The target is the DRBM domain-containing protein from Sistotremastrum.

Target sequence: MPGQTEWQRFQALIRAHQFQTDDYLNKLNELAQQNHINLTWNDTSDGPSHDKLWQSYPTVGGEALGKFLQAAANRQAARGLSAREVYSQIRGL

Starting nanobody, numbered sequentially along the chain: EVQLVESGGGLVQTGDSLRLSCAASGSISTESVYAWFRQAPGKQRELVARVDGDGVPYYADFAKVRFTISRDTAKQTVYLQMSSLRPEDTAVYYCAVLEGETLYWGQGTQVTVSS

Structure prediction before any mutation:
């Protein structure tokens, strides 16, 4: 009981909740909010404005989860890919 | 302050192998994530592979069979072993490291694969 991190708690919540949609970003944000998990997204970008590459990964309870870093042509897409990776990895898919 | 220096790029022929290296200077946590990205002419930079602090790799689909990422934590160095190279692999390859919440980039190394 003592020593369980917010990330460990969030993993258990993800394992217990099968999402019924492919909107993993919104579903993870909702799950975290409903269960008082501090989930934030760390975004960076580089390149000229017409050819930007965005990178994103989550932080849960102050624990940066860079192993889920993903990249895409826009911020929402990068977050979405990262969120899909989180969901897939934790549920064993 | 982190600085990254890539090396190992060059001109090779279809079917050749090439090993890229990236050495990071400065103080880097063993928890940091190292990555390789590439940018072909006229295209957006794309993730090739990443490796986390536990040594667990992730590969883009195009790299999954032919490329291997690895790291040497003591040397703060990440490698990309590329095999069976194709003209489509021609690109500038960039090293990146995620230290804490900051993503640092190298200057890139050119890989050119001729027919």
């Amino acid at each position: 009981m003592p020593g369980q991190t917010e990330w460990q708690r969030f993993q258990a919540l993800i394992r217990a909740h099968q999402f019924q949609t492919d909107d993993y970003l919104n579903k993870l944000n909702e799950l975290a909010q409903q269960n008082h998990i501090n989930l934030t997204w760390n975004d960076t970008s580089d390149g000229p404005s017409h050819d930007k590459l965005w990178q994103s990964y989550p932080t849960v309870g102050g624990e940066a989860l860079g192993k889920f870093l993903q990249a895409a042509a826009n911020r929402q897409a990068a977050r979405g890919l990262s969120a899909r990776e989180v969901y897939s990895q934790i549920r064993g898919l | 302050e982190v600085q990254l220096v890539e090396s190992g790029g060059g001109l090779v022929q279809t079917g050749d192998s090439l090993r890229l290296s990236c050495a990071a200077s400065g103080s880097i946590s063993t928890e940091s994530v190292y990555a390789w990205f590439r940018q072909a002419p006229g295209k957006q930079r794309e993730l090739v592979a990443r490796v986390d602090g536990d040594g667990v790799p992730y590969y883009a689909d195009f790299a999954k069979v032919r490329f291997t990422i690895s790291r040497d934590t003591a040397k703060q160095t990440v490698y990309l072993q590329m095999s069976s190279l194709r003209p489509e692999d021609t690109a500038v390859y960039y090293c990146a490291v995620l230290e804490g919440e900051t993503l640092y980039w190298g200057q890139g190394t050119q890989v050119t694969v001729s027919s």

Every structure and every binding effect described here is computed by a model, and none of it has been measured in an experiment.

What happens when L becomes M at position 98 of the nanobody? L98 sits in CDR3, where it packs against the target's Y57 and G66. The substitution keeps the side chain nonpolar but makes it longer and more flexible.

The variant ranks worse in the calculation, so the working design keeps L98. The model does not settle on a trustworthy placement for M98, so its contacts cannot be read. One inference is that the shape of the nonpolar group matters here, not just its greasiness.

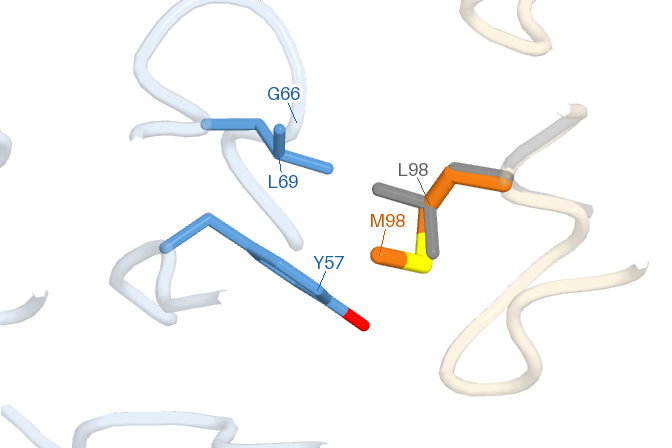
L98M laid onto the earlier design's pose, with the old side chain gray, the new one orange and target residues Y57, G66 and L69 blue. Throughout, dashed lines are the polar contacts of just the one model drawn; only those that persist from model to model count as bonds in the text.

Next, R to T at position 50, in CDR2. R50 hydrogen-bonds to the backbone of the target's K67 and L69 and lies against K67 and F68. T is shorter and uncharged. Does giving up those contacts cost the design?

The substitution is favored by the calculation, and T50 enters the working design. T50 only grazes K67 and L69, while L47 of the nanobody now packs on the target's Q70. Y58 loses its hydrogen bond to Q70, and L98 loses G66. The contact list alone would not suggest a gain; a likely contribution is that a positive charge no longer sits beside the positively charged K67.

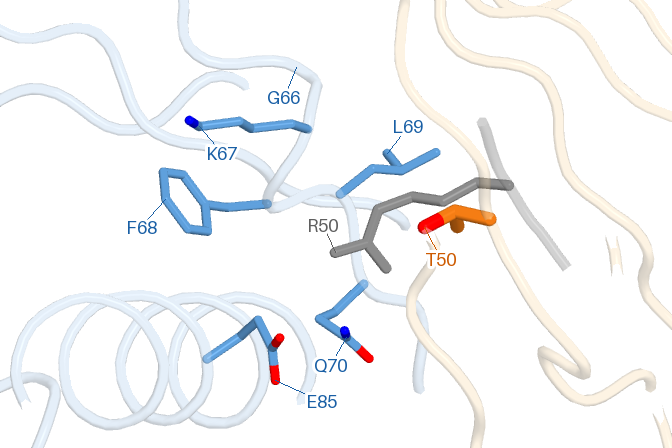
R50T, with target residues G66, K67, F68, L69, Q70 and E85.

How does the working design respond to L to G at position 103? L103 is a CDR3 residue that packs on the target's Q55, and G removes its side chain altogether.

The predicted effect is strongly negative, and L103 stays. No dependable pose emerges for the variant. The probable reason is simple: G has no side chain with which to cover Q55.

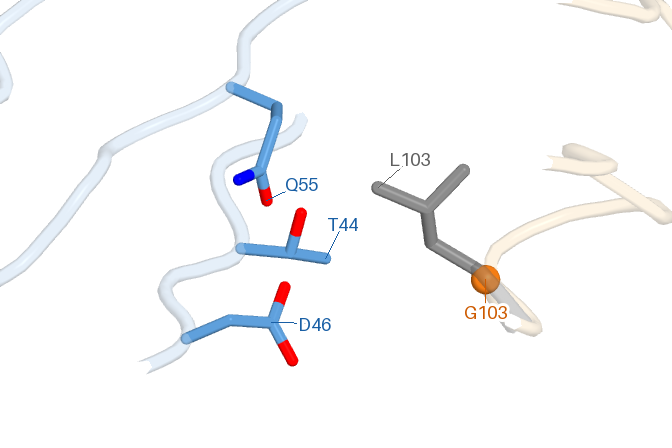
L103G laid onto the earlier design's pose, with target residues T44, D46 and Q55.

V33, in CDR1, packs on G66 of the target. Would Y at position 33, with its large aromatic ring and hydroxyl group, make more of that spot?

The calculation disfavors it by a wide margin, and the working design keeps V33. The model cannot place Y33 with confidence. Y is much bulkier than V, so crowding beside G66 is a reasonable inference.

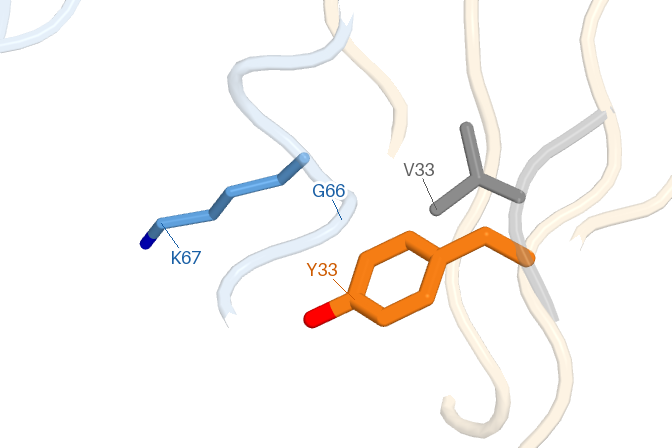
V33Y, with target residues G66 and K67.

If a large ring is one test of position 33, N is another: closer to V in size, but polar. V33 still packs on G66. How does V to N at position 33 fare?

It ranks worse, and V33 remains. Again, the new residue's contacts cannot be read reliably. Since N is not much larger than V, its polarity is the likelier problem.

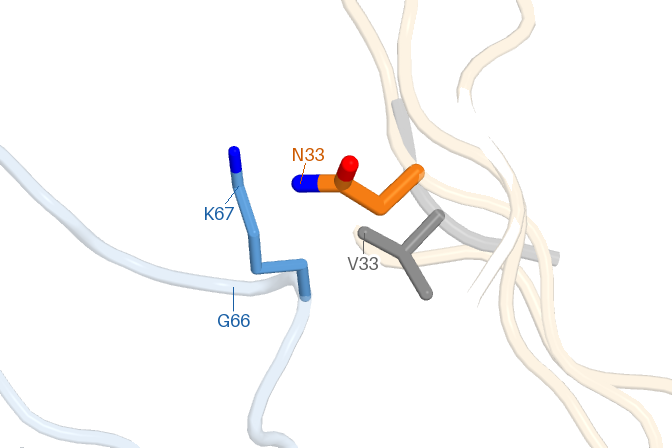
V33N, with target residues G66 and K67.

Back in CDR3, L103 covers the target's Q55 with a nonpolar side chain. Q at position 103 offers similar reach with a polar amide, facing another amide on the target. Is L to Q a good exchange?

The variant ranks far worse, so L103 is retained. The predicted pose is too uncertain to show whether the two amides ever meet. The result suggests that a polar group is poorly suited to this position.

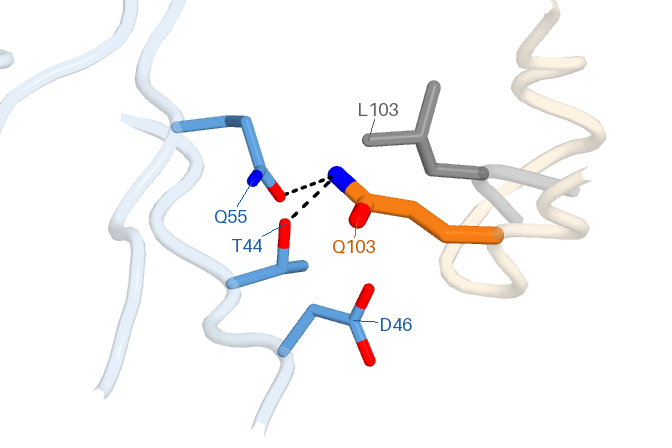
L103Q, with target residues T44, D46 and Q55.

E101, also in CDR3, makes only marginal contact with the target's T44 and Y57 in the working design. What does E to L at position 101 do, replacing a negative charge with a nonpolar side chain?

The predicted effect is positive, and L101 is carried forward. L101 packs on Y57, and the hydrogen bond from Y58 to Q70 returns, although W105 gives up its contact with L53. A nonpolar side chain plausibly suits the aromatic face of Y57 better than a charged one.

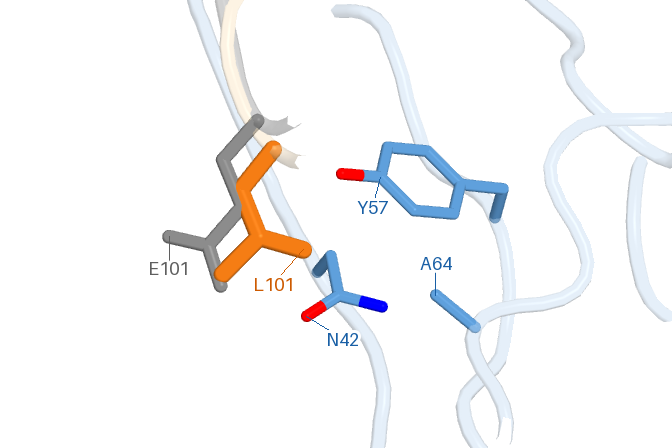
E101L, with target residues N42, Y57 and A64.

With L101 in place, the surroundings have changed. Does V to Y at position 33 now behave differently? V33 still packs on G66 of the target.

It does not: the variant again ranks far worse, and V33 stays. Y33 has no reliable placement in this background either, which is consistent with too much bulk at this point.

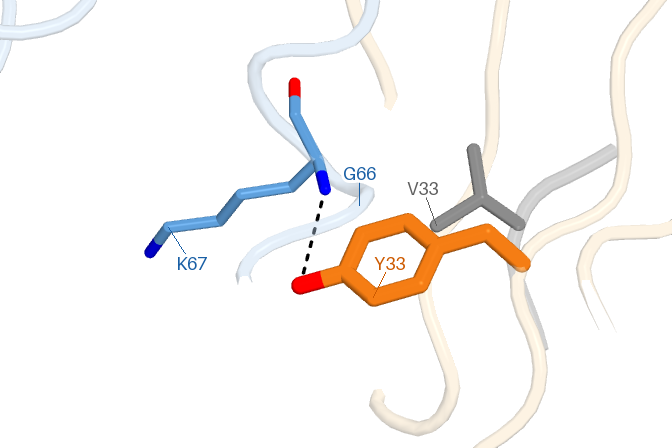
V33Y in the design carrying L101, with target residues G66 and K67.

L98 once more packs on both Y57 and G66. What if L becomes E at position 98, bringing in a negative charge?

The calculation disfavors this heavily, and L98 is kept. No confident set of contacts can be drawn for E98. A charged group probably fares badly where a nonpolar one has been resting on Y57 and G66.

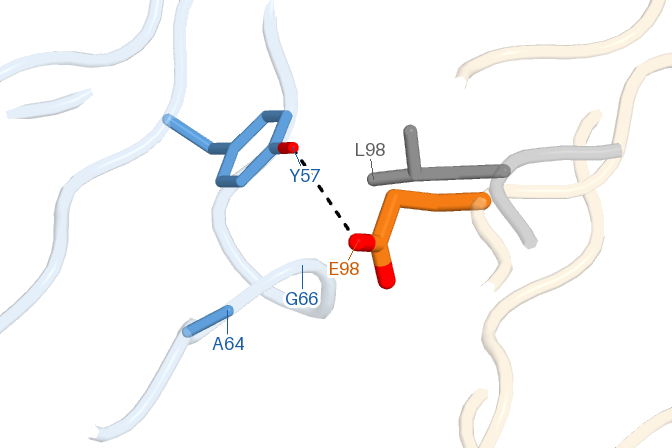
L98E, with target residues Y57, A64 and G66.

Does the new background rescue L to G at position 103? L103 continues to pack on Q55.

The variant ranks far worse, just as before, and the working design is unchanged. The pose is unreliable again. Losing the whole side chain remains the simplest explanation.

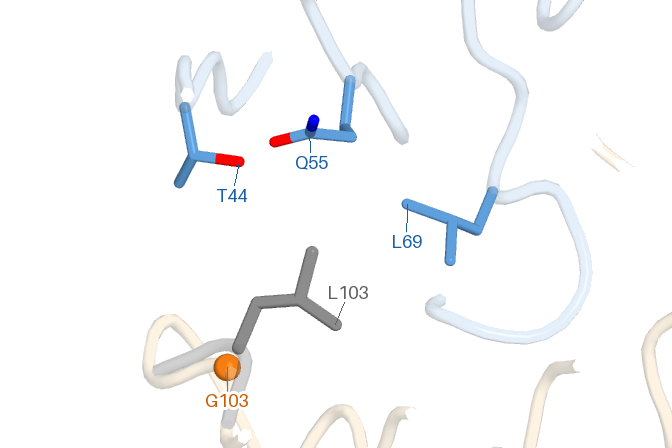
L103G laid onto the pose of the design carrying L101, with target residues T44, Q55 and L69.

H at position 33 is smaller than Y but still a ring, and a polar one. V33 packs on G66. How does V to H compare?

The predicted effect is strongly negative, so V33 stays. H33 cannot be positioned with confidence. H is both larger and more polar than V, and either property could be to blame.

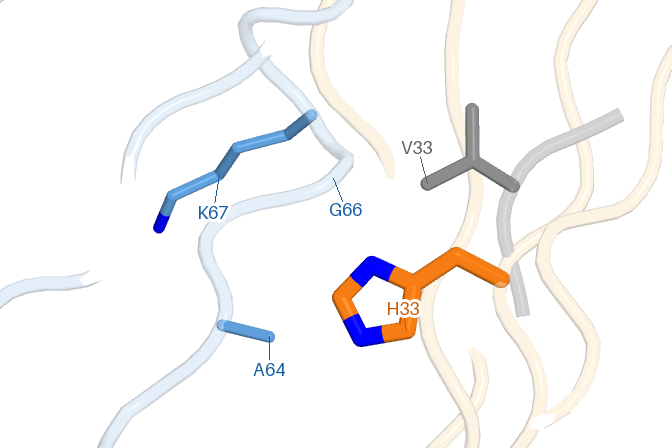
V33H, with target residues A64, G66 and K67.

Now a conservative change: L to V at position 98, which trims the side chain but keeps it nonpolar. L98 packs on Y57 and G66. Is the shorter version good enough?

The variant ranks worse, and L98 is retained. This time the contacts can be read. V98 holds Y57 but loses G66; L101 also leaves Y57, D52 leaves K67, and Q39 loses its hydrogen bond to D51. There are gains too: F37 reaches L69, W105 packs on Q55, and the backbone of G100 hydrogen-bonds to Y57. The smaller side chain probably fills this spot less well.

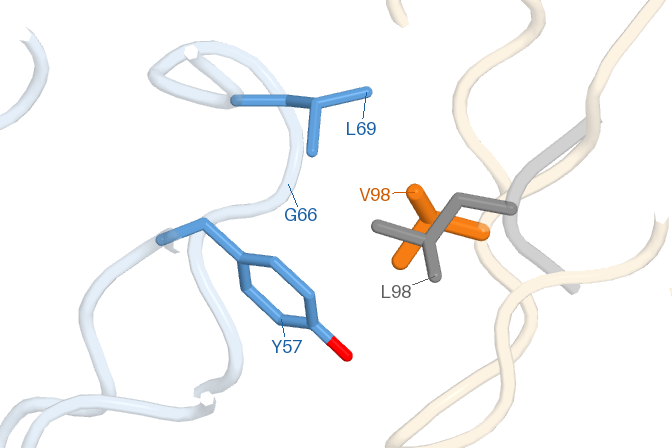
L98V, with target residues Y57, G66 and L69.

S is slightly smaller than V but carries a hydroxyl group. With V33 packed on G66, can S at position 33 take its place?

The calculation disfavors it by a large margin, and V33 stays. The contacts of S33 are not predicted clearly. Bulk cannot be the objection here, so lost nonpolar character is the better inference.

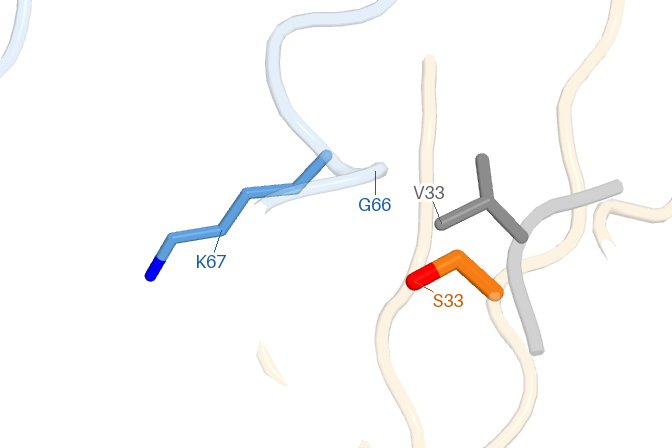
V33S, with target residues G66 and K67.

L103 packs on Q55, and two substitutions here have now been disfavored. What about V, which is shorter than L but still nonpolar?

L to V at position 103 ranks better, and V103 joins the working design. V103 keeps the contact with Q55. Around it, F37 trades L53 for Q70, Y58 reaches Q89, and W105 hydrogen-bonds to D46, while Q39 and Q44 lose their hydrogen bonds to D51 and the backbone of K52. With gains and losses this mixed, the contacts do not explain the improvement.

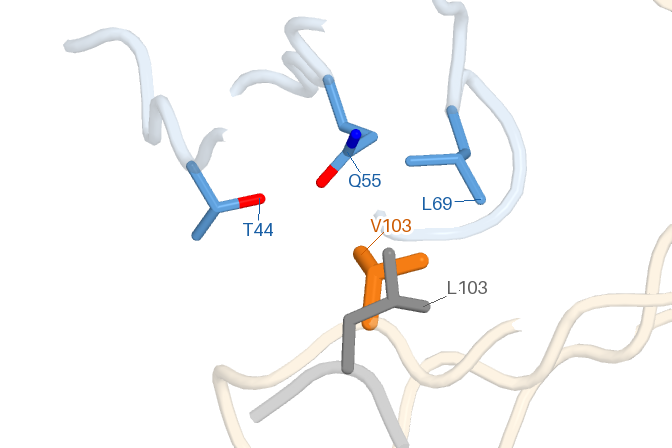
L103V, with target residues T44, Q55 and L69.

V103 now covers Q55. Does a longer, flexible nonpolar side chain do more? The substitution is V to M at position 103.

It is favored by the calculation, and M103 replaces V103. M103 packs on both Q55 and L69. F37 returns to L53, and the hydrogen bonds from Q39 to D51 and from Q44 to the backbone of K52 reappear; V33 loses K67, F37 loses Q70 and Y58 loses Q89. The extra length plausibly lets M103 reach nonpolar L69.

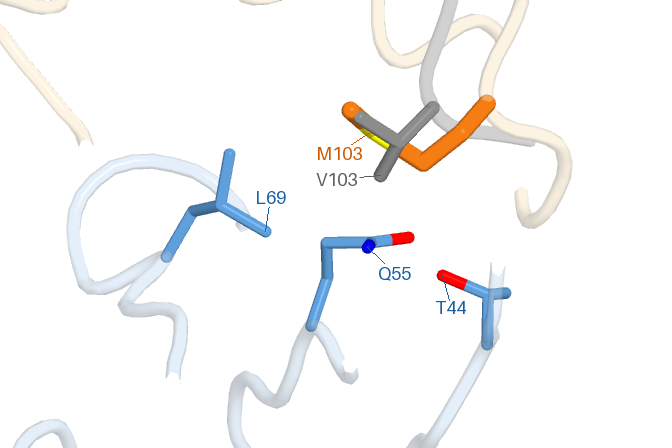
V103M, with target residues T44, Q55 and L69.

If reach helps, would an aromatic ring help more? M103 packs on Q55 and L69; the variant puts Y at position 103.

The predicted effect is strongly negative, and M103 stays. The model offers no firm pose for Y103. Its rigid ring may fit less easily than flexible M.

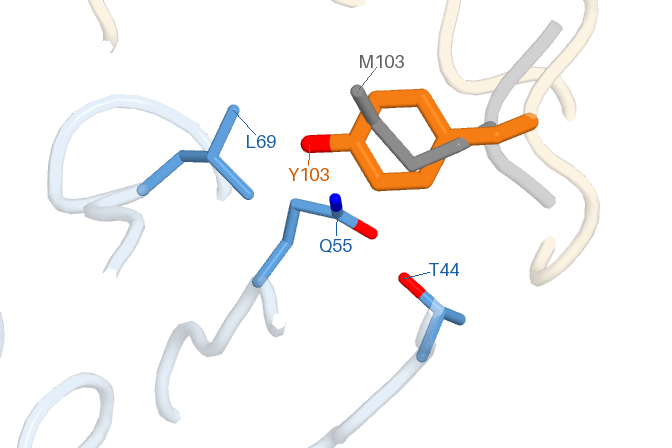
M103Y, with target residues T44, Q55 and L69.

S29 lies in CDR1 and has no steady contact with the target. What should S to G at position 29 do?

The calculation sees essentially no difference, and S29 is kept. G29 makes no steady contact either, so a neutral result is unsurprising.

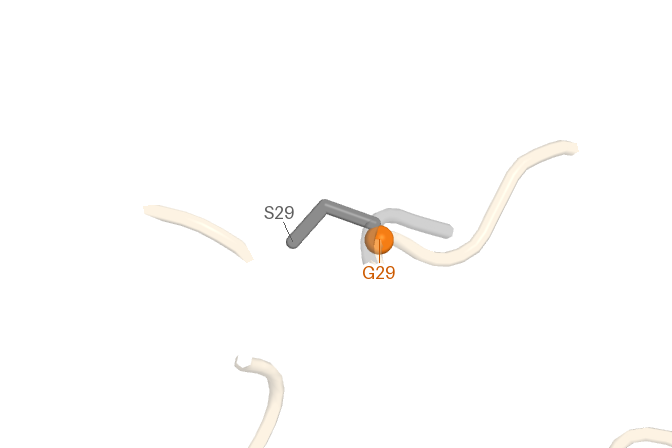
S29G, with no target residue close enough to be drawn.

Is L to V at position 98 more acceptable now that M103 is nearby? In this design L98 packs on Y57.

It still ranks worse, and L98 remains. V98 touches both Y57 and L69, V33 regains K67, F37 reaches L69, and D52 exchanges packing on K67 for a salt bridge with it. Against that, L101 loses Y57. The contact changes do not clearly account for the result, though weakened nonpolar cover of Y57 may contribute.

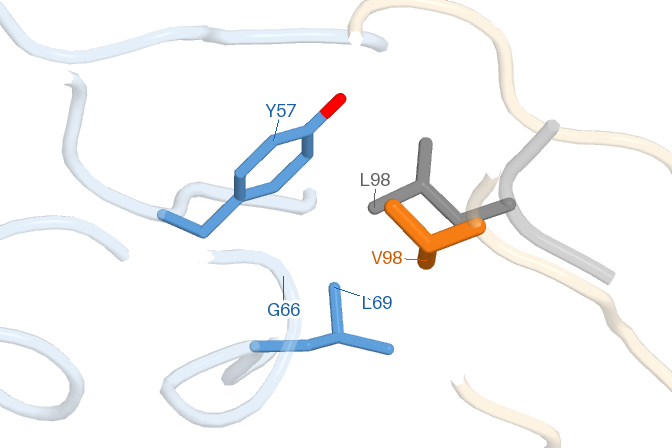
L98V in the design carrying M103, with target residues Y57, G66 and L69.

Finally, D52 in CDR2 packs on the target's K67, its negative charge opposite a positive one. Does D to Y at position 52 sacrifice something important?

The two rank about the same, so D52 stays. Y52 also packs on K67. An aromatic side chain can apparently cover the lysine about as well as the acid does.

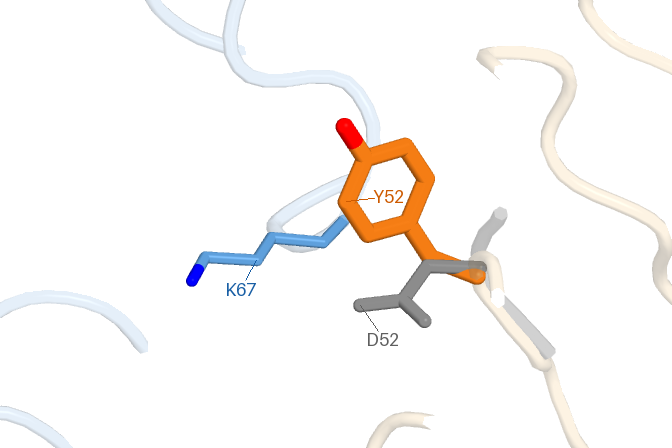
D52Y, with target residue K67.

The best design overall is therefore the one carrying T50, L101 and M103, and it is predicted to rank far better than the starting nanobody.

Final design: EVQLVESGGGLVQTGDSLRLSCAASGSISTESVYAWFRQAPGKQRELVATVDGDGVPYYADFAKVRFTISRDTAKQTVYLQMSSLRPEDTAVYYCAVLEGLTMYWGQGTQVTVSS

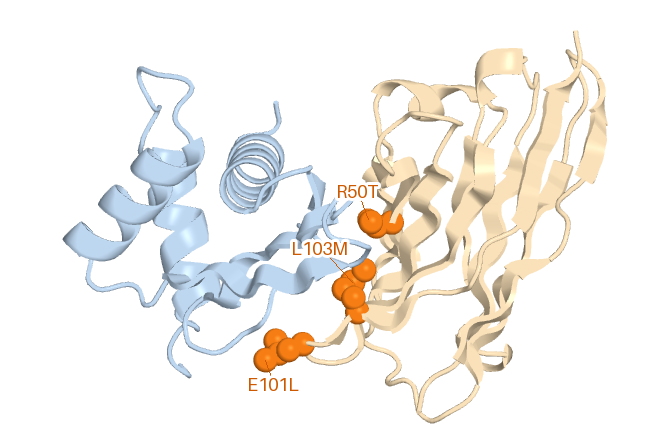
The whole final complex, with the target pale blue, the binder pale orange and the side chains that differ from the start shown as orange spheres.

What does this target want from a binder? The predictions favor a nonpolar CDR3 surface over Y57, Q55 and L69. Position 103 does best with flexible, nonpolar M; V also improves on L, while G, Q and Y are all strongly disfavored. Position 98 favors L over M, V and E, so even modest changes there deserve caution. Position 101 prefers L to E, though no other residue is tried.

Beside G66, position 33 favors compact, nonpolar V. Y, H, N and S all rank worse, which argues against both bulk and polarity. Near K67, T at position 50 is preferred to R, perhaps because like charges are kept apart, but that rests on one comparison. Position 52 tolerates D or Y, and position 29 appears free to vary.

The framework contributes as well: R45 forms a salt bridge with D46, Q39 hydrogen-bonds to D51, Q44 hydrogen-bonds to the backbone of K52, and F37 packs on L53 and A71. In CDR2, Y58 hydrogen-bonds to Q70. None of these residues is varied here, so keeping them is a sensible default, not a tested rule.